# Tuning a nanobody against BolA-like protein 3

The target was BolA-like protein 3 from a protostome animal, and the sequence used may represent only one domain of it. The binding site combined a helical surface rich in charged side chains with a neighbouring strand and nearby loops.

Target sequence: MLRIFRSARLYLPAIARRGYCDANIDLTEGEKKIISVLKTKFPSATKVEAQDISGGCGAMYTVFVEAEEFRGQRTIKQHRMVNEALKEEIKDMHGLRITTGVPG

Starting nanobody: QVQLQESGGGLVQAGGSLRLSCAASGFTNPIDYMGWYRQAPGKEREFVAAIDSDGNLDYADSVKGRFTISRDNAKNTVYLQMNSLKPEDTAVYYCAAAEYDDGGSIFYWGQGTQVTVSS

Computed backbone of the complex, before any changes:
Amino acid sequence: MLRIFRSARLYLPAIARRGYCDANIDLTEGEKKIISVLKTKFPSATKVEAQDISGGCGAMYTVFVEAEEFRGQRTIKQHRMVNEALKEEIKDMHGLRITTGVPG
Amino acid sequence: QVQLQESGGGLVQAGGSLRLSCAASGFTNPIDYMGWYRQAPGKEREFVAAIDSDGNLDYADSVKGRFTISRDNAKNTVYLQMNSLKPEDTAVYYCAAAEYDDGGSIFYWGQGTQVTVSS
């Protein structure tokens, strides 16, 4: 038998609990929570993404927020706004990577 | 290994002053921003002050005119001068820093230093 492995989203036999097919429509509870908070804090957001990049442990996330209120703001200020929006959620994280955009 | 080391906290009487310091080390990319947050018992962590790499400043309304943030780029150290302290300033103060990484910012925070303002 070759090795069984999980890349960032490596998947075990899907039928047991949750296949990677299900992952195309399912986010982790941590990812769902972060997206929900960001949508609430940035109601003008046109795109909100969150991904656990710590293998599902919730220790490290990357987020992307595209919102009109970022227009005309320096990039670091945009990123600070996102970090502050997640002030409660970051208590359980070791790090948070933030990217932002302005709608076209 | 990224580290943020806070110092300068303590007990002070209302109307008094304290100066907090936070030394940053272990960063391999430019530091875009350094700042301070605080959290009182039973309350949410709130923003206090920040300074970016260009020297732009930002303050929470509750501390404007009383607190001053400054940065020593040669030492990668940020300072928070806190004057006219009030009991409601009692909190754990956390240093935060963000490094630029390929279009994103990676945020880190320190362990915190306790500030207690007695009436």
């Amino acid at each position: 038998m070759l090795r069984i492995f999980r890349s960032a989203r490596l998947y075990l036999p899907a039928i047991a609990r949750r296949g990677y097919c299900d992952a195309n429509i399912d986010l982790t509870e941590g990812e769902k929570k972060i997206i929900s908070v960001l949508k609430t804090k940035f109601p003008s957001a046109t795109k909100v993404e969150a991904q656990d990049i710590s293998g599902g442990c919730g220790a490290m996330y990357t987020v992307f927020v595209e919102a009109e209120e970022f227009r005309g703001q320096r990039t670091i200020k945009q990123h600070r706004m996102v970090n502050e929006a997640l002030k409660e959620e970051i208590k359980d994280m070791h790090g948070l990577r933030i990217t932002t955009g302005v709608p076209g | 290994q990224v580290q943020l080391q806070e110092s300068g906290g303590g007990l002070v009487q209302a109307g008094g002053s304290l100066r907090l310091s936070c030394a940053a080390s272990g960063f391999t990319n430019p530091i875009d921003y350094m700042g301070w947050y605080r959290q009182a018992p039973g309350k949410e962590r709130e923003f206090v002050a920040a300074i970016d790499s260009d020297g732009n400043l930002d303050y929470a309304d509750s501390v404007k005119g009383r607190f001053t943030i400054s940065r020593d780029n040669a030492k990668n150290t940020v300072y928070l001068q806190m004057n006219s302290l009030k009991p409601e300033d009692t909190a754990v103060y956390y240093c935060a820093a963000a490094e630029y990484d390929d279009g994103g910012s990676i945020f880190y925070w320190g362990q915190g230093t306790q500030v207690t303002v007695s009436s």

Residues are numbered sequentially along each chain, without an antibody numbering scheme. On the target, the helical part of the site ran from I76 to K91 and the strand from G95 to T99. The nanobody's CDR3 lay along that strand, CDR1 and CDR2 faced the target's R74, I76 and R80, and framework residues covered more of the helical surface.

Every structure and outcome here reflects a computed view of the interface, and none was measured in a laboratory. Each trial mutated the best design so far, called the parent, and was judged against it.

## CDR1 and CDR3 around the helix and strand

Trial 1 made D32N in CDR1, and the variant's predicted grip on the target was tighter than before. Aspartate and asparagine both only grazed the target's I76, while elsewhere the binder's D54 lost its salt bridge to the target's R74. The mutation removed a negative charge with little change in shape, which may have suited the rim of the interface, but the contacts did not explain the gain. D32N was carried forward.

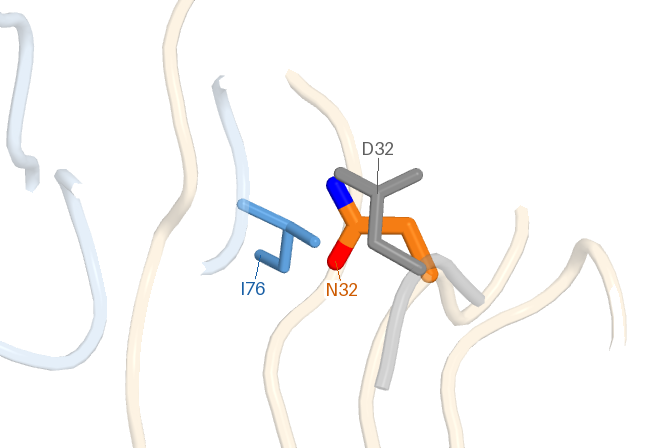
D32N beside the target's I76, with the old side chain in gray, the new one in orange and the target in blue. The close-ups each come from a single predicted structure, whose polar contacts are dashed; the text counts only contacts that most of the models share.

Trial 2 made F107L in CDR3, which in the model appeared to leave the nanobody far worse at binding. Phenylalanine had packed against the target's H79, N83 and I98, bridging helix and strand, while its backbone hydrogen-bonded to that of L96. Leucine merely brushed N83, L96 and R97, and the backbone bond was gone. The binder's S105 also let go of the target's H79, and its Y33 moved from R80 to H79. Hydrophobic character alone seemed to be no substitute for the broad, flat ring.

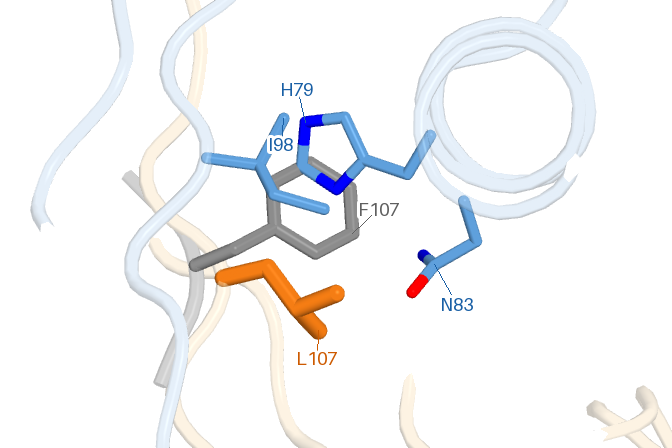
F107L with the target's H79, N83 and I98, the old binder overlaid on the new pose.

Trial 3 made Y33P in CDR1, and the prediction read as a probable large loss in affinity. Tyrosine had rested against I76 and R80 on the target helix. The proline variant could not be placed reliably, so its contacts were unknown. Proline removes the aromatic surface and constrains the backbone, and either effect could have contributed.

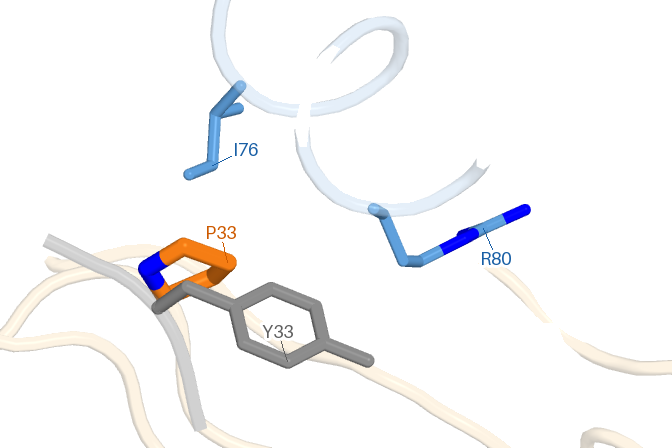
Y33P with the target's I76 and R80, the variant overlaid on the earlier design's pose.

Trial 4 made S105R in CDR3, and its computed affinity, set against the parent's, came out behind. Serine had packed against and hydrogen-bonded to the target's H79, with its backbone paired to that of I98. Arginine kept these interactions and added a hydrogen bond to T75 and packing on I76. However, the binder's Y33 lost its packing on the target's R80, as did F107 on N83. The long side chain may have gained its contacts by disturbing more valuable ones nearby.

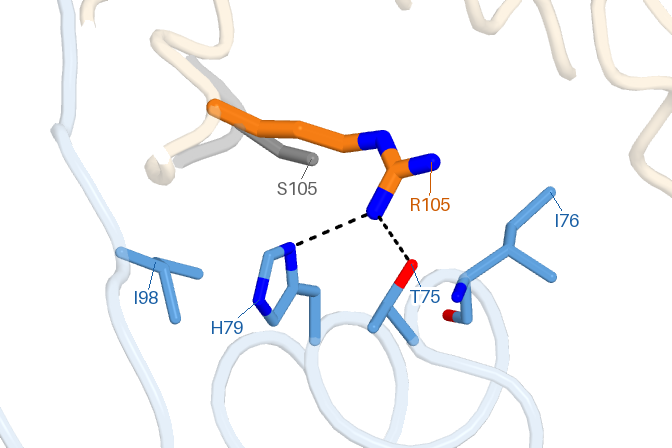
S105R among the target's T75, I76, H79 and I98.

Trial 5 combined S105L and F107N in CDR3, and the modelled grip loosened sharply. Leucine retained the packing on the target's H79 and the backbone bond to I98, but had no hydroxyl to bond with H79. Asparagine hydrogen-bonded to the backbone of the target's L96 but gave up the ring's packing. The pose shifted, taking the binder's Y33 from R80 to H79 and bringing its A50 against I76. Losing the ring was a plausible cause, although the effects of the two mutations could not be separated.

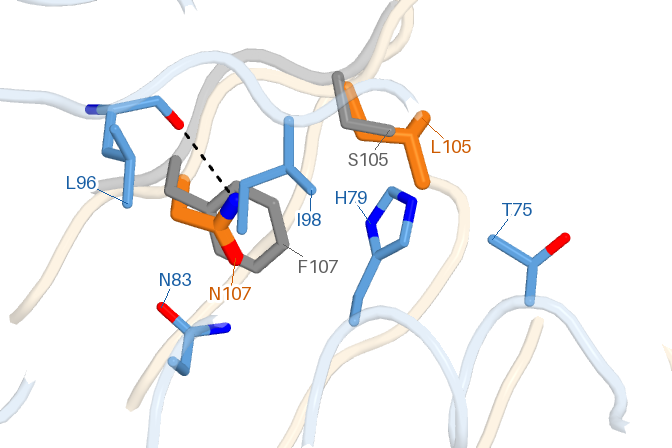
S105L and F107N with the target's T75, H79, N83, L96 and I98, the old binder overlaid on the new pose.

Trial 6 paired D101G with F107Y, both in CDR3, and the predicted grip was far looser than before. In the parent, D101 had held the target's R97 through a salt bridge, packing and a backbone hydrogen bond, and F107 had lain between helix and strand. No dependable pose emerged for the variant. Glycine removed a charge and may have made the loop floppier, while tyrosine's hydroxyl may have been hard to accommodate. Neither was tested alone, so neither could take the blame.

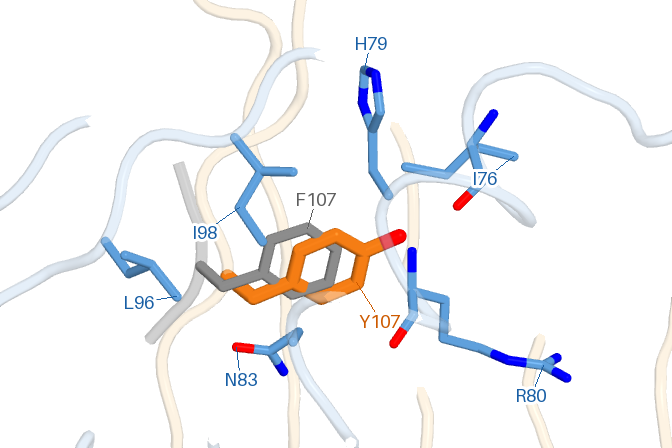
F107Y with nearby target residues including H79, N83, L96 and I98, the variant overlaid on the earlier design's pose.

Trial 7 made F107Q, which in the model appeared to leave the nanobody much worse at binding. Glutamine preserved the backbone pairing with the target's L96 and hydrogen-bonded to N83, but the ring's packing disappeared and the pose shifted. The binder's S105 lost its hydrogen bond to H79, and its D101 lost the backbone bond to R97. New packing by the binder's Y33, Y37 and A50 did not make up the difference. A polar contact was apparently a poor trade for a well-fitted nonpolar surface.

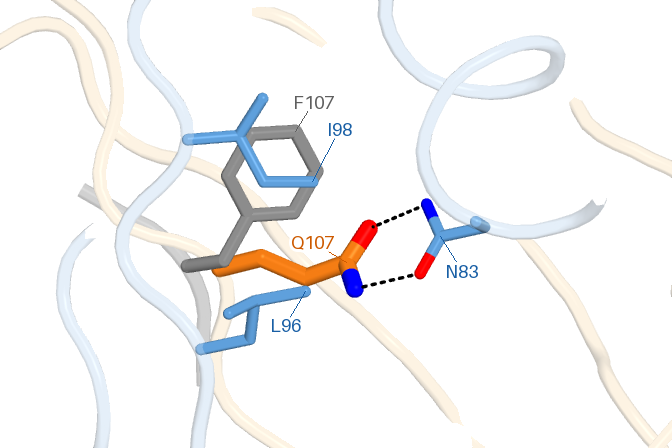
F107Q with the target's N83, L96 and I98, the old binder overlaid on the new pose.

Trial 8 made Y33L in CDR1, and the likely reading of the prediction was a steep drop in affinity. Where tyrosine had covered the target's I76 and R80, leucine yielded no trustworthy placement. Leucine lacks proline's backbone restrictions, so the two results together pointed to the missing tyrosine as the shared problem. An aromatic ring can lie against both an aliphatic group and an arginine, which a shorter, branched side chain may do less well.

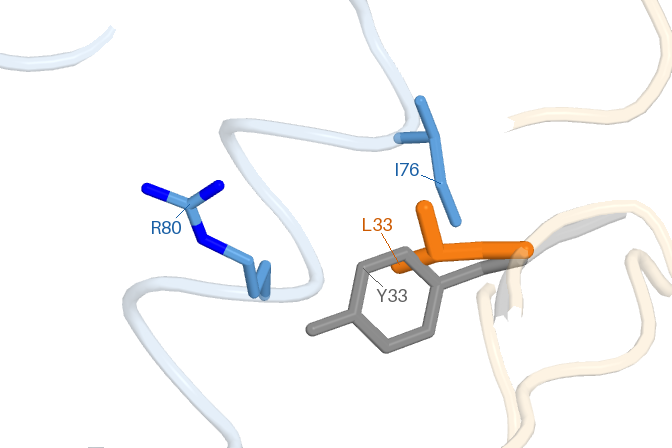
Y33L with the target's I76 and R80, the variant overlaid on the earlier design's pose.

Trial 9 made S105P in CDR3, and its predicted affinity came out far behind the parent's. Serine had bonded to the target's H79 through its side chain and to I98 through its backbone. The variant's pose was too uncertain to interpret. Proline has neither a hydroxyl nor a backbone amide hydrogen, so it plausibly undermined both the helix contact and the pairing with the strand.

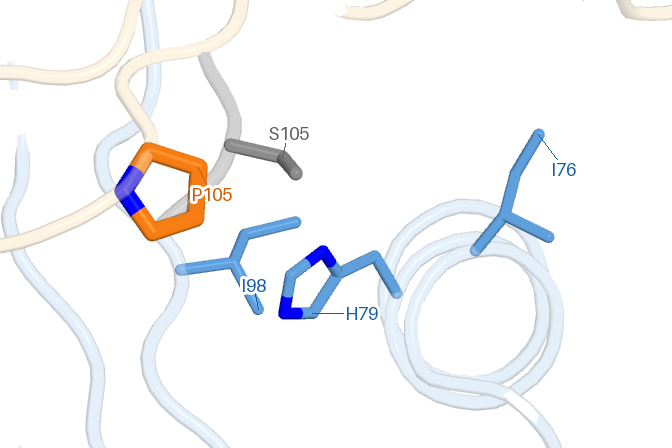
S105P beside the target's I76, H79 and I98.

Trial 10 combined G103T and F107R in CDR3, and the computed grip loosened greatly. G103 had only skimmed the target's H79 and T99, whereas F107 had packed against H79, N83 and I98. The model did not settle on a pose for the variant. Arginine would have put a charge in the ring's place, and threonine might have restricted a bend that glycine allowed, but their separate costs were unknown.

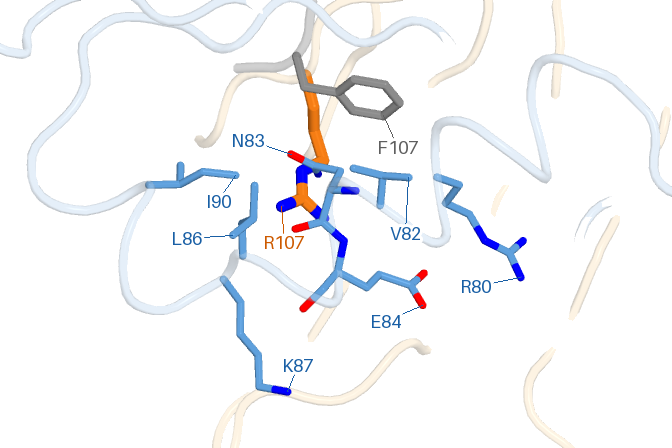
F107R with target residues including R80, N83, K87 and I90, the variant overlaid on the earlier design's pose.

## CDR3 at the start of the target strand

Trial 11 made Y108N in CDR3, and the variant's expected grip was looser than before. Tyrosine had lain against the target's H94 and G95, where a loop leads into the strand. The shorter asparagine made only glancing contact with H94, suggesting that it lacked the reach to cover this patch.

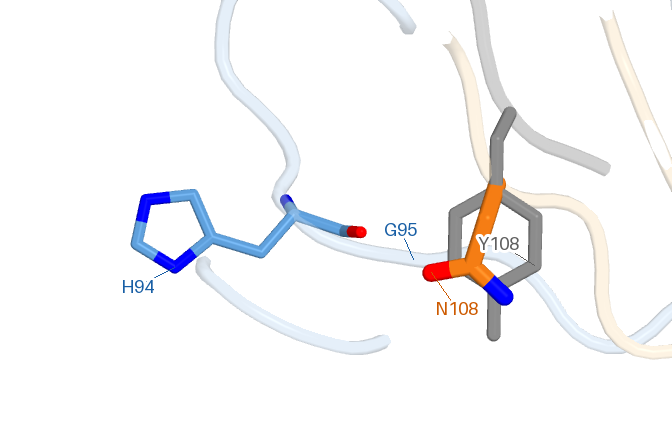
Y108N beside the target's H94 and G95.

Trial 12 made Y108R, which in the model appeared to leave the nanobody better at binding. Arginine also gave up tyrosine's packing, and it only lightly touched the target's M60, H94 and G95. Close packing here therefore could not account for both results. Arginine's length or positive charge may have offered something that asparagine could not, though the contacts left the reason open. Y108R joined D32N in the parent.

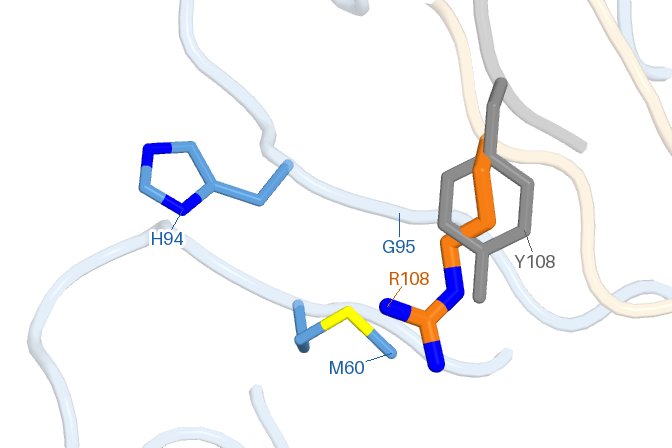
Y108R near the target's M60, H94 and G95.

## The CDR loops near the target's R74 and R97

Trial 13 combined S53G in CDR2 with G104A in CDR3, and the prediction read as a probable gain in affinity. Position 53 had no consistent contact with the target before or after. G104 had brushed the target's H79, R97, I98 and T99, and alanine now packed against R97. A methyl group can add contact while making a loop less flexible, which offered one explanation, but an indirect effect of S53G could not be excluded. Both mutations were carried forward.

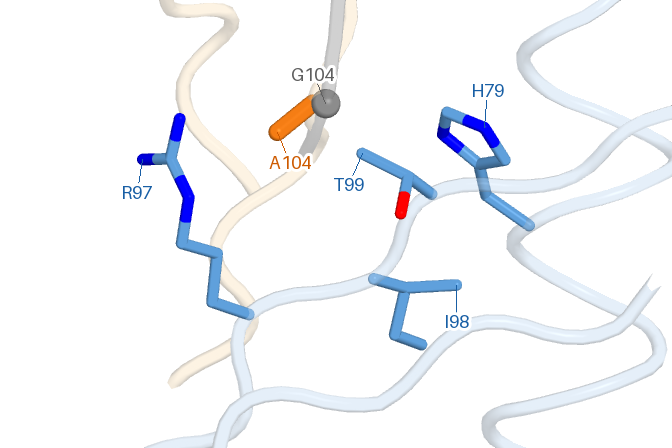
G104A with the target's H79, R97, I98 and T99.

Trial 14 paired N32A in CDR1 with N56A in CDR2, and the modelled affinity came out behind that of the new parent. Position 32 still grazed the target's I76, position 56 lost its faint contact with R74, and the binder's F107 gained packing on R80. These small changes did not clearly explain the decline. Either asparagine might have helped to shape its own loop.

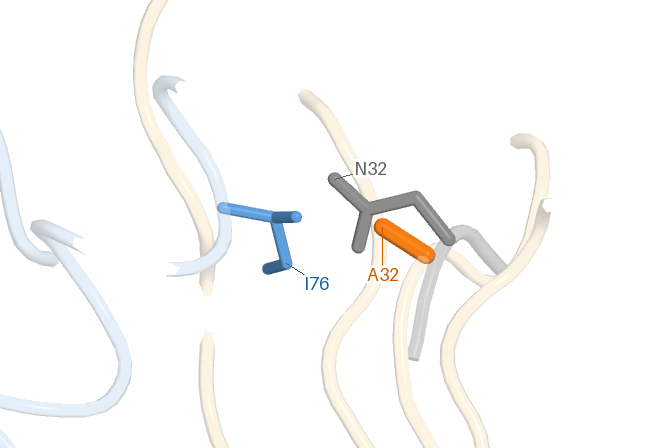
N32A beside the target's I76.

Trial 15 made N56D in CDR2, and the predicted grip neither tightened nor loosened. Aspartate turned a faint contact with the target's R74 into a salt bridge, while the binder's D101 lost its backbone hydrogen bond to R97. The changes may have offset each other, or the new bridge may have been worth little, as is common where water competes for the charges. The parent was retained.

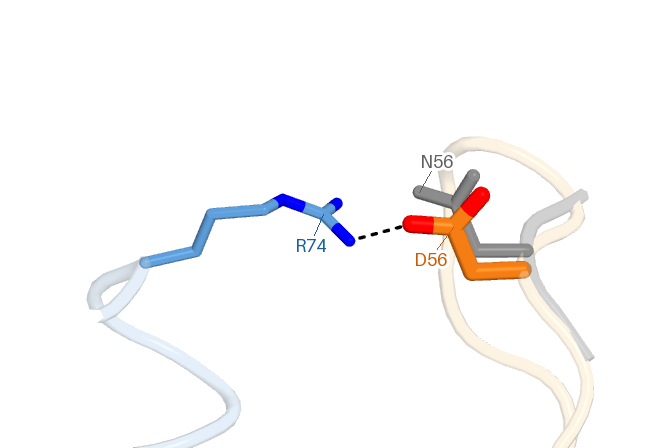
N56D beside the target's R74.

Trial 16 made N56E, and the computed grip was about as tight as before. The longer glutamate packed against the target's R74, which asparagine had only brushed, but formed no salt bridge. Neither acidic residue had helped, suggesting that closer contact with R74 from this position offered little. The mutation was not kept.

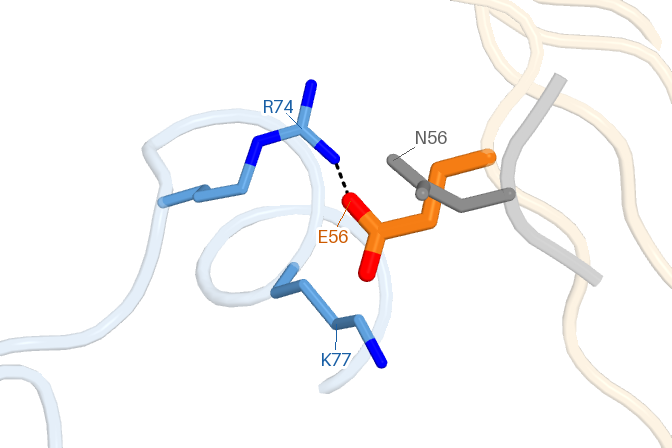
N56E near the target's R74 and K77.

Trial 17 made D101E in CDR3, which in the model appeared to leave the nanobody no better or worse at binding. Aspartate had formed a salt bridge and a backbone hydrogen bond with the target's R97, whereas glutamate scarcely touched it. Those bonds therefore seemed less important than their appearance implied, although the retained negative charge may still have helped. The parent kept D101.

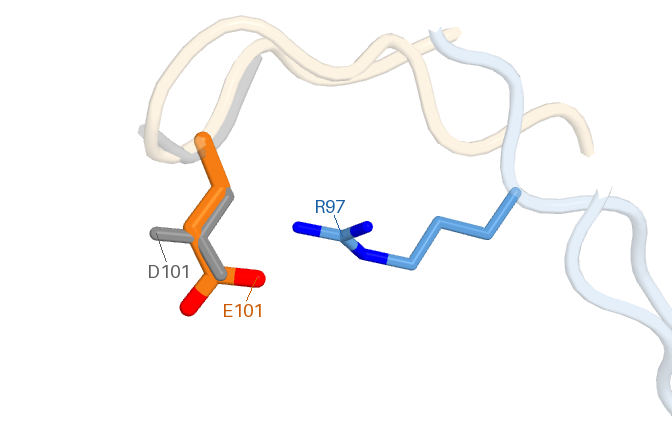
D101E beside the target's R97.

Trial 18 made I106T in CDR3, and its predicted affinity came out roughly even with the parent's. Threonine packed against the target's R97 as isoleucine had, though the binder's D101 lost its backbone bond to that residue. Both side chains branch at the beta carbon and suit an extended backbone, which may explain why the smaller, more polar one was tolerated. The mutation was not carried forward.

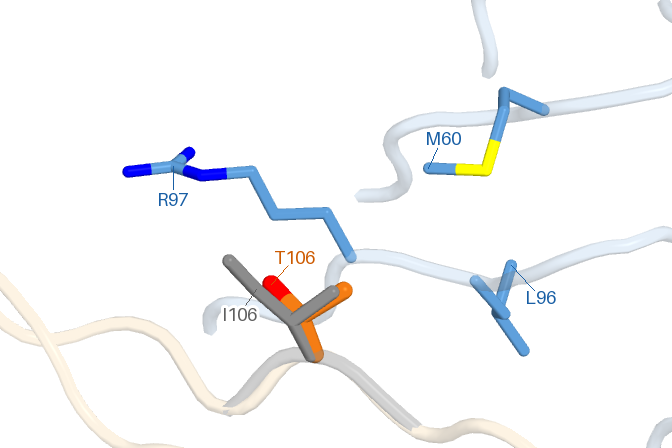
I106T with the target's M60, L96 and R97.

## The interface as a whole

The best design was the variant from trial 13, carrying D32N, S53G, G104A and Y108R. It was predicted to bind far better than the starting nanobody, and its interface was modelled with confidence.

Final nanobody: QVQLQESGGGLVQAGGSLRLSCAASGFTNPINYMGWYRQAPGKEREFVAAIDGDGNLDYADSVKGRFTISRDNAKNTVYLQMNSLKPEDTAVYYCAAAEYDDGASIFRWGQGTQVTVSS

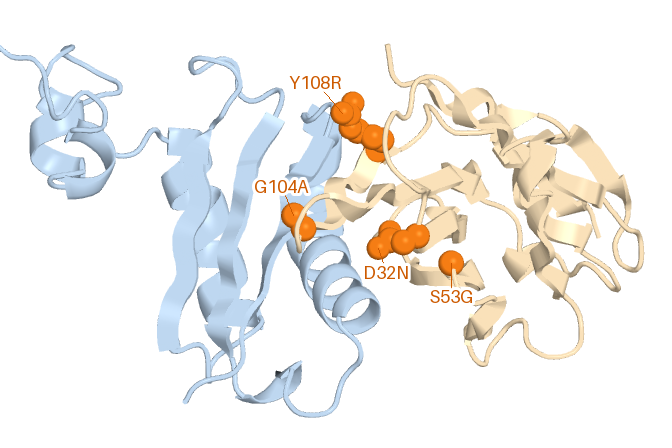
The whole final complex, with the target in pale blue, the binder in pale orange and the side chains that differ from the start as orange spheres.

Against this target, the predictions favored a CDR3 that paired its backbone with the strand at L96 and I98 while turning side chains toward the helix. That meant phenylalanine at binder position 107, against the target's H79, N83 and I98, and a small, hydrogen-bonding serine at 105. In CDR1 they favored tyrosine at 33, over the target's I76 and R80. The binder's Y37, Q39, E44, F47, D58 and W109 extended the interface, but none was mutated, so their importance remained untested.

Around that core, the predictions preferred asparagine over aspartate at 32, arginine over tyrosine or asparagine at 108, and alanine at 104 together with glycine at 53. Acidic residues at 56, glutamate at 101 and threonine at 106 were tolerated without benefit. The changes to avoid, by these predictions, were replacing the aromatic rings at 33 and 107, putting proline or a bulky side chain at 105, and adding hydrogen bonds at the expense of the central packing.